Target, a BON domain-containing protein from Ferrovum sp. (possibly a single domain of it): MHILKKTARMSLWFVMAVLIASCATRPPRTATELESDQQLEDAVTKQLARDPNLYARHIDVNAYRGVVTLSGFVFETTEPFEAAQVAARVPGVVSVSNQIQLEIMGRGGKR

Starting binder, a 113-residue nanobody (VHH): DVQLQASGGGSVQAGGSLRLSCVASQNINSFRSMGWYRQVPGSQRERVALIVDDQPLYAGSVEGRFTISRDNAKNSIYLQMNNLKPEDSAVYYCRAKRGLQYWGQGTQVTVSS

Predicted starting complex, target first:
């Protein structure tokens, strides 16, 4: 009974320590990860600029460990979905986080 | 708003050296990456050298010949270009990125054979 209590308490302590350490220290990207992410940013940016259905000038592309985040703004309701599809087709993209906002410019003046 | 001022371009003969400078209007520690792209007319901009999270990255075509550095006290980055080749001729652009990316005006580098 007494020995089992000691063992259970030490096991709980080890679990807590492991969880805290895992949450507190996320390692920086390796050189390979940084290079791969920069290549993804360049490739996605290039493909967005080539799409005739996108006004890609205000779309920002950020890659982190293969996750591509699209942000900035576009002017047509169809463009956020189109941009995400373009990005997702680039080899090496793990997933796309679509944070593009719709900017309604000139709607009152040009309908 | 972020302003980037690039300078140091010019004409040199093959084998020569140039040093590009880029001064930022904001503390360069606020950017996740800064560096240099280049563009030949009729082509898209290509990455030359970046500092990303304090780590230098180079395009294969310039590795060993070009060196990127920064001086936080002067809010500046530099590109030392040695052993220049005619294929290095381009307009060179400074870029900084926090989430949005910011571009300087180009500076022309011309390398004659």
């Amino acid at each position: 009974m007494h020995i089992l209590k000691k063992t259970a308490r030490m096991s709980l302590w080890f679990v807590m320590a492991v969880l805290i350490a895992s949450c507190a220290t996320r390692p920086p990207r390796t050189a390979t990860e940084l290079e791969s992410d920069q290549q993804l940013e360049d490739a996605v940016t290039k493909q967005l600029a080539r799409d005739p259905n996108l006004y890609a000038r205000h779309i920002d592309v950020n890659a982190y460990r293969g996750v591509v985040t699209l942000s900035g703004f576009v002017f047509e309701t169809t463009e956020p979905f189109e941009a995400a599809q373009v990005a997702a087709r680039v080899p090496g993209v793990v997933s796309v986080s679509n944070q593009i906002q719709l900017e309604i410019m000139g709607r009152g003046g040009k309908r | 708003d972020v302003q980037l001022q690039a300078s140091g371009g010019g004409s040199v003969q093959a084998g020569g050296s140039l040093r590009l400078s880029c001064v930022a209007s904001q503390n360069i520690n606020s950017f996740r990456s800064m560096g240099w792209y280049r563009q030949v007319p009729g082509s898209q901009r290509e990455r030359v050298a970046l500092i990303v999270d304090d780590q230098p990255l180079y395009a294969g075509s310039v590795e060993g010949r070009f060196t990127i550095s920064r001086d936080n006290a002067k809010n500046s980055i530099y590109l030392q270009m040695n052993n220049l080749k005619p294929e290095d001729s381009a307009v060179y652009y400074c870029r900084a990125k926090r989430g949005l990316q910011y571009w300087g005006q180009g500076t022309q580098v011309t390398v004659s054979s």

The site comprised a helical face of the target, including L34, E35, Q38, E41 and D42, together with the strand residues D60, V61 and N62 and the loop residue R29. Numbering runs sequentially along each chain and follows no antibody scheme. All structures were computed, so every effect on binding is a prediction and not a measurement.

In the starting model, the binder's framework residue R47 formed salt bridges with target E35 and D42, and its Y37 hydrogen-bonded to D42. In CDR3, K97 paired with target E41 and hydrogen-bonded to the backbone of V61, while CDR2 lay along the helix. Each variant was built from and compared with the parent, the best design up to that point. Swaps always refer to binder residues.

The first variant combined R32L in CDR1, D53E and L57G in CDR2, and G99K in CDR3. R32 had formed a salt bridge with target E41 and a hydrogen bond to N62, while lying near the like-charged R29. D53 had paired with target R29, L57 had rested against L34 and E35, and G99 had grazed D60. Predicted affinity decreased, and the starting design remained the parent. No reliable binding mode emerged, so new contacts could not be read. Losing the arginine's polar bonds or the leucine's nonpolar surface may have contributed.

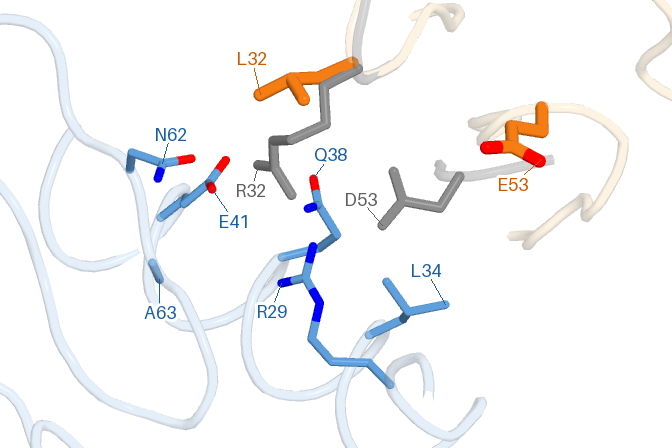
R32L and D53E overlaid on the parent's pose near target R29, E41 and N62, with old side chains gray, new ones orange and target residues blue. Only one of the repeated predictions is pictured each time, with dashes for its possible hydrogen bonds; some don't hold up in repeat predictions, and the text doesn't count them.

R32F, L50F and G99T were tested together. Besides the contacts of R32 with target E41 and N62 and of G99 with D60, they altered CDR2's L50, which had sat against target Q38. The variant came out behind in the prediction and was dropped. Its placement on the target was uncertain. Phenylalanine cannot form a salt bridge at position 32 and might have been too bulky at 50, but the effects were not separated.

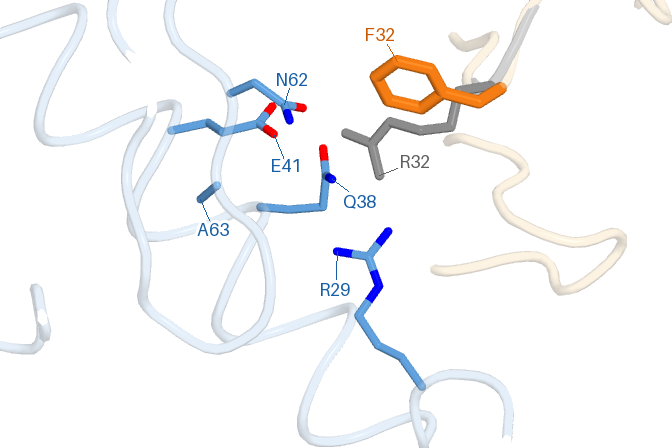
R32F overlaid on the parent's pose near target R29, E41 and N62.

Another variant changed CDR2 alone, through L50P, V52S, D53I and L57S. The original L50, V52 and L57 had together covered target L34, E35 and Q38, and D53 had paired with R29. Predicted affinity was lower, leaving the parent in place. The complex could not be modeled with confidence. The swaps removed both nonpolar surface and a charge partner, and proline may also have distorted the backbone.

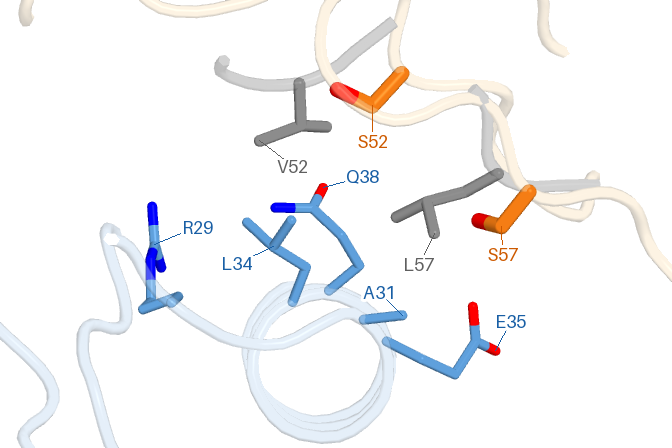
L57S and V52S overlaid on the parent's pose beside target L34, E35 and Q38.

D53E was then made alone, at the aspartate that had formed a salt bridge with target R29. Predicted affinity increased, and this variant became the parent. E53 retained the salt bridge, and its extra methylene plausibly let the carboxylate meet the arginine more easily. In the new model, the binder's R32 only brushed target N62, and its L57 rested mainly on L34.

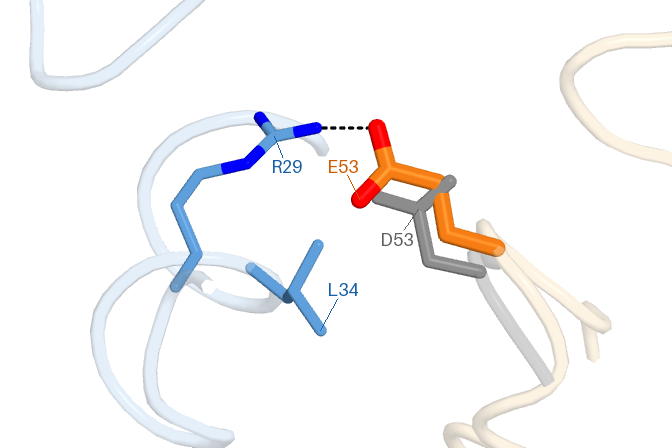
D53E with target R29 and L34.

The next variant carried R32N, E53D and L57V. These changed the residue brushing target N62, the partner of R29 and the leucine on L34, respectively. Predicted affinity decreased, so the swaps were not kept. No dependable arrangement of the two chains was found. The return to aspartate undid the earlier gain, and valine may have been too short to reach the helix.

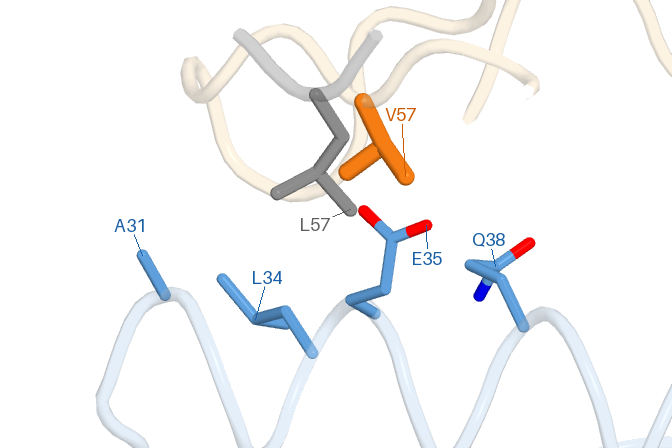
L57V beside target A31, L34, E35 and Q38.

L57H changed only the leucine that had lain against target L34. Predicted affinity was much lower, and the parent was retained. The model no longer settled on a clear binding mode. A flat, polar imidazole was probably a poor substitute for an aliphatic side chain fitted against another leucine.

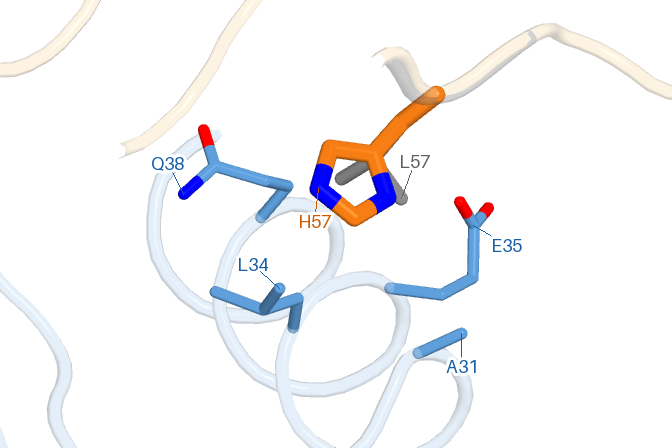
L57H overlaid on the parent's pose beside target L34, E35 and Q38.

R32K, E53N and L57N together altered the light touch on target N62, the salt bridge to R29 and the packing against L34. This variant came out far behind in the prediction and was discarded. Its position on the target was unresolved. Asparagine lacks both the charge of E53 and the nonpolar character of L57, and either loss could have mattered.

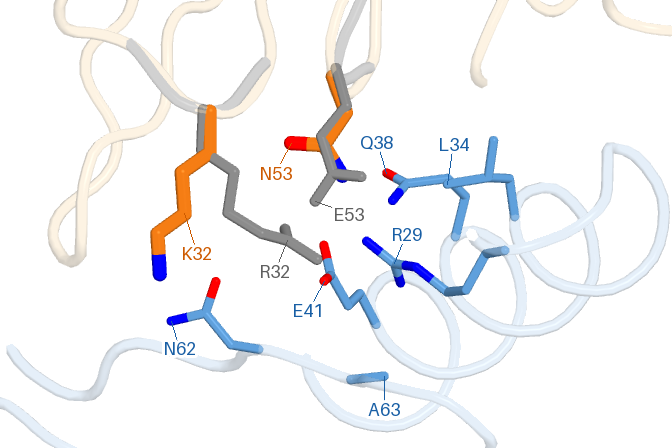
R32K and E53N overlaid on the parent's pose near target R29, E41 and N62.

S30I and R32K in CDR1 were combined with L100H in CDR3. S30 had made no persistent contact, R32 had brushed target N62, and L100 had only skimmed H58 and D60. Predicted affinity increased greatly, and all three swaps passed into the new parent. H100 hydrogen-bonded to target D60 and lay against it, whereas neither I30 nor K32 touched the target consistently. Elsewhere, the binder's Y37 gained a hydrogen bond to Q38 and its Q55 settled against A31, while V52 loosened from Q38. A hydrogen-bond donor should suit an aspartate better than leucine does, making H100 a plausible contributor, although it was not tested alone.

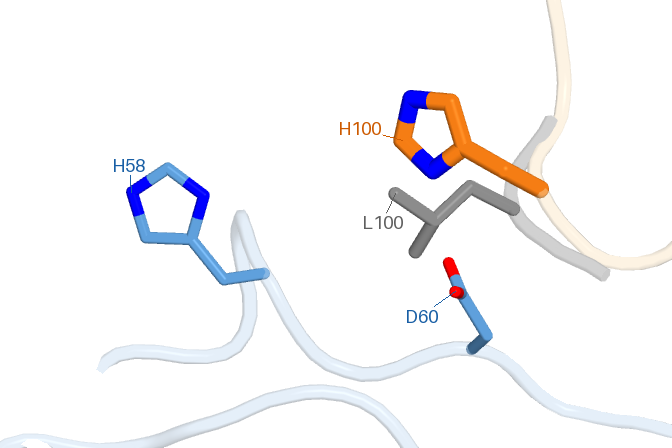
L100H with target H58 and D60.

D54G and Y58N in CDR2 were introduced with R95K and G99D in CDR3. D54 and Y58 had no lasting contact with the target, R95 had just reached Q38, and G99 had grazed D60. Predicted affinity was higher, and the variant replaced the parent. G54 and N58 likewise made no lasting contact, and K95 and D99 kept the same faint ones, while the binder's L57 extended its packing to target Q38. The contacts did not clearly explain the gain, particularly as D99 put a negative charge near D60.

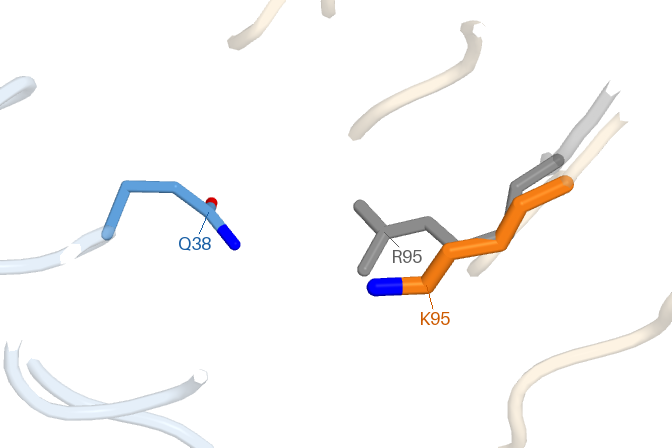
R95K beside target Q38.

E53R, made alone, replaced the glutamate paired with target R29. The variant fell far behind in the prediction, and E53 stayed. No credible complex was obtained. The likely cause was charge reversal, which would exchange a salt bridge for repulsion between arginines.

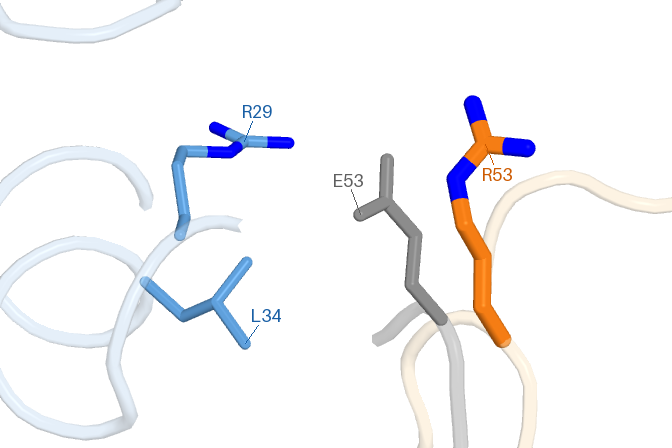
E53R overlaid on the parent's pose near target R29 and L34.

E53Y, L57D and D99E followed as a set. In the parent, E53 had paired with target R29, L57 had covered L34, E35 and Q38, and D99 had lightly touched D60. Predicted affinity decreased sharply, and none was carried forward. The binder could not be placed reliably. Tyrosine removed the countercharge for R29, and aspartate at 57 would probably have been unwelcome beside the nonpolar L34 and acidic E35.

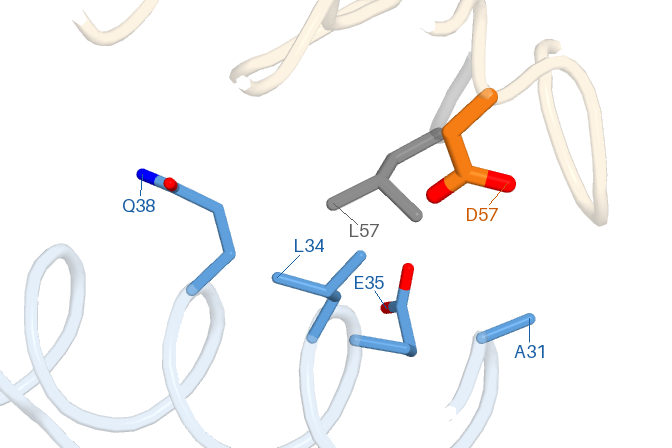
L57D overlaid on the parent's pose beside target L34, E35 and Q38.

L57W was a single swap of the leucine lying across target L34, E35 and Q38. The parent stood, because predicted affinity was far lower with tryptophan. The binding geometry became uncertain. Taken with L57H, this suggested that the position needed leucine's size and shape, and that a large hydrophobic ring was no substitute.

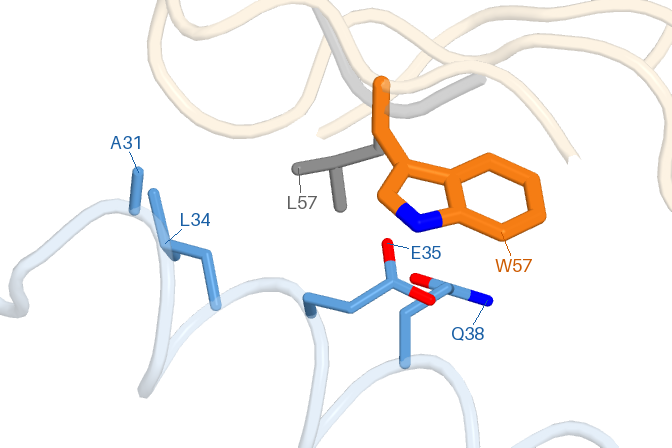
L57W overlaid on the parent's pose beside target L34, E35 and Q38.

V52Y, L57F, K95F and D99M made up the next variant. L57 had been seated on the target helix, whereas V52 had only skimmed L34 and Q38, K95 had brushed Q38, and D99 had grazed D60. Predicted affinity decreased steeply, and the set was rejected. No well-defined interface was modeled. The added aromatic rings may have crowded the helix, although no one swap could be blamed.

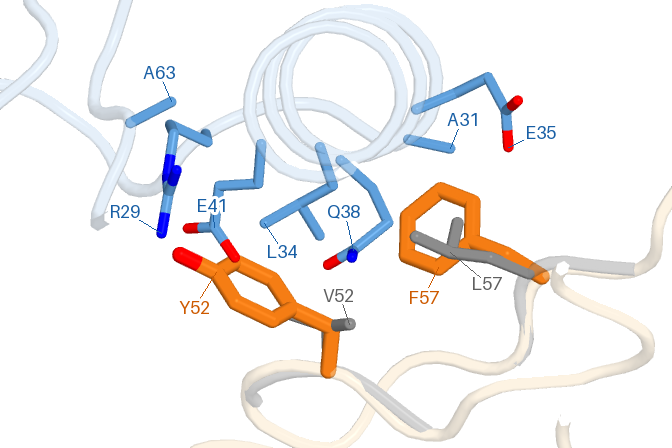
L57F and V52Y overlaid on the parent's pose near target L34, E35 and Q38.

E53D, L57S, K95I and H100R were applied together. They affected the salt bridge to target R29, the packing on L34, E35 and Q38, a faint contact with Q38, and the hydrogen bond to D60. The variant came out well behind in the prediction, so the parent was unchanged. Its orientation was too uncertain to assign contacts. Shortening residues 53 and 57 probably cost reach and packing, and whether arginine could pair with D60 remained unknown.

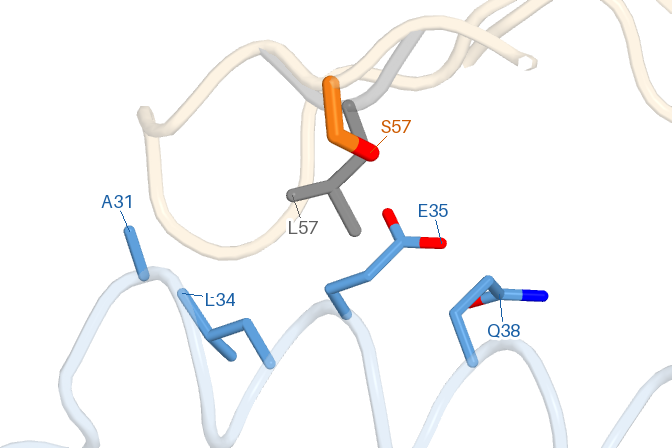
L57S overlaid on the parent's pose beside target L34, E35 and Q38.

E53T and D99N were combined with Q55F in CDR2. E53 had paired with target R29, D99 had been at the edge of D60, and Q55 had rested against A31 and L34. Predicted affinity was much lower, and the swaps were set aside. The model offered no trustworthy placement. Loss of the charge at 53 was a plausible cause, leaving the effect of phenylalanine at 55 undetermined.

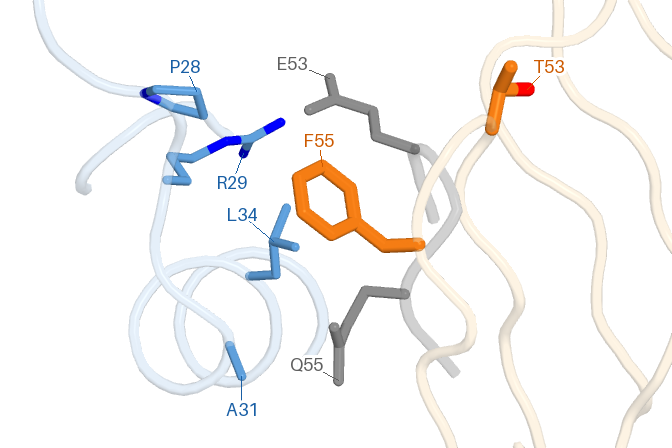
Q55F and E53T overlaid on the parent's pose near target P28, R29, A31 and L34.

A further variant carried L50K, E53M and D99Q, at residues that had packed against target Q38, paired with R29 and grazed D60, respectively. It came out far behind the parent in the prediction and was not adopted. Again, no clear binding mode was found. Methionine has roughly glutamate's length without its charge, and lysine at 50 may have disturbed the nonpolar patch of CDR2.

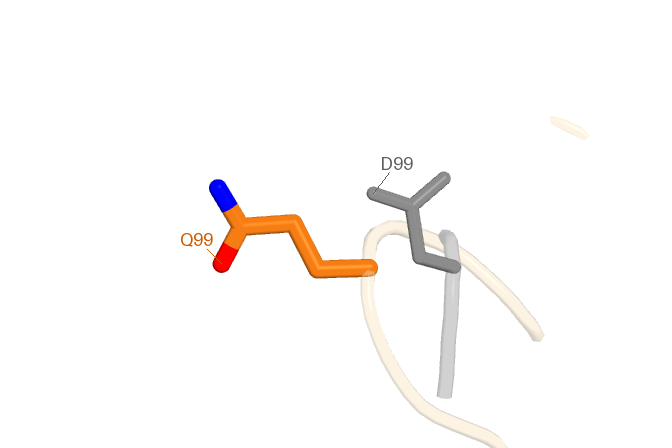
D99Q overlaid on the parent's pose, with no target residue close enough to be drawn.

The best design overall carried S30I, R32K, D53E, D54G, Y58N, R95K, G99D and L100H: DVQLQASGGGSVQAGGSLRLSCVASQNINIFKSMGWYRQVPGSQRERVALIVEGQPLNAGSVEGRFTISRDNAKNSIYLQMNNLKPEDSAVYYCKAKRDHQYWGQGTQVTVSS

Its predicted affinity was much higher than that of the starting design, and its interface was modeled with confidence. That model also showed the framework residue Q44 lying against target K46 and hydrogen-bonding to its backbone.

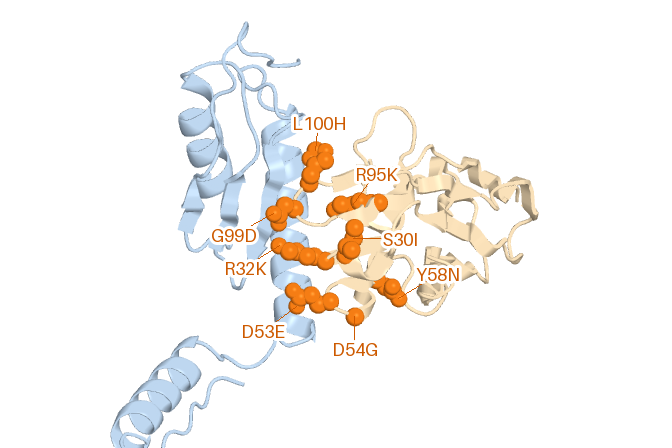
The final complex, with the target pale blue, the binder pale orange and side chains that differ from the start shown as orange spheres.

Overall, the predictions favored an acidic residue at binder position 53, facing target R29, with glutamate ahead of aspartate. They favored leucine at 57, against L34, E35 and Q38, flanked by L50 and Q55. Histidine at 100 appeared to suit D60, although the evidence came from a combined variant. The binder's R47 (with E35 and D42), Y37 (with Q38 and D42) and K97 (with E41, V61 and N62) supplied basic and hydrogen-bonding partners for the largely acidic site, but were never varied. Positions 30, 32, 54, 58, 95 and 99 had little contact in the later models and accepted the swaps that were kept. The clearest things to avoid, according to the predictions, were a positive charge at 53 and histidine or tryptophan at 57. Neutral residues at 53, other replacements of L57 and swaps at 50, 52 or 55 also appeared only in variants that came out behind, but always alongside other changes.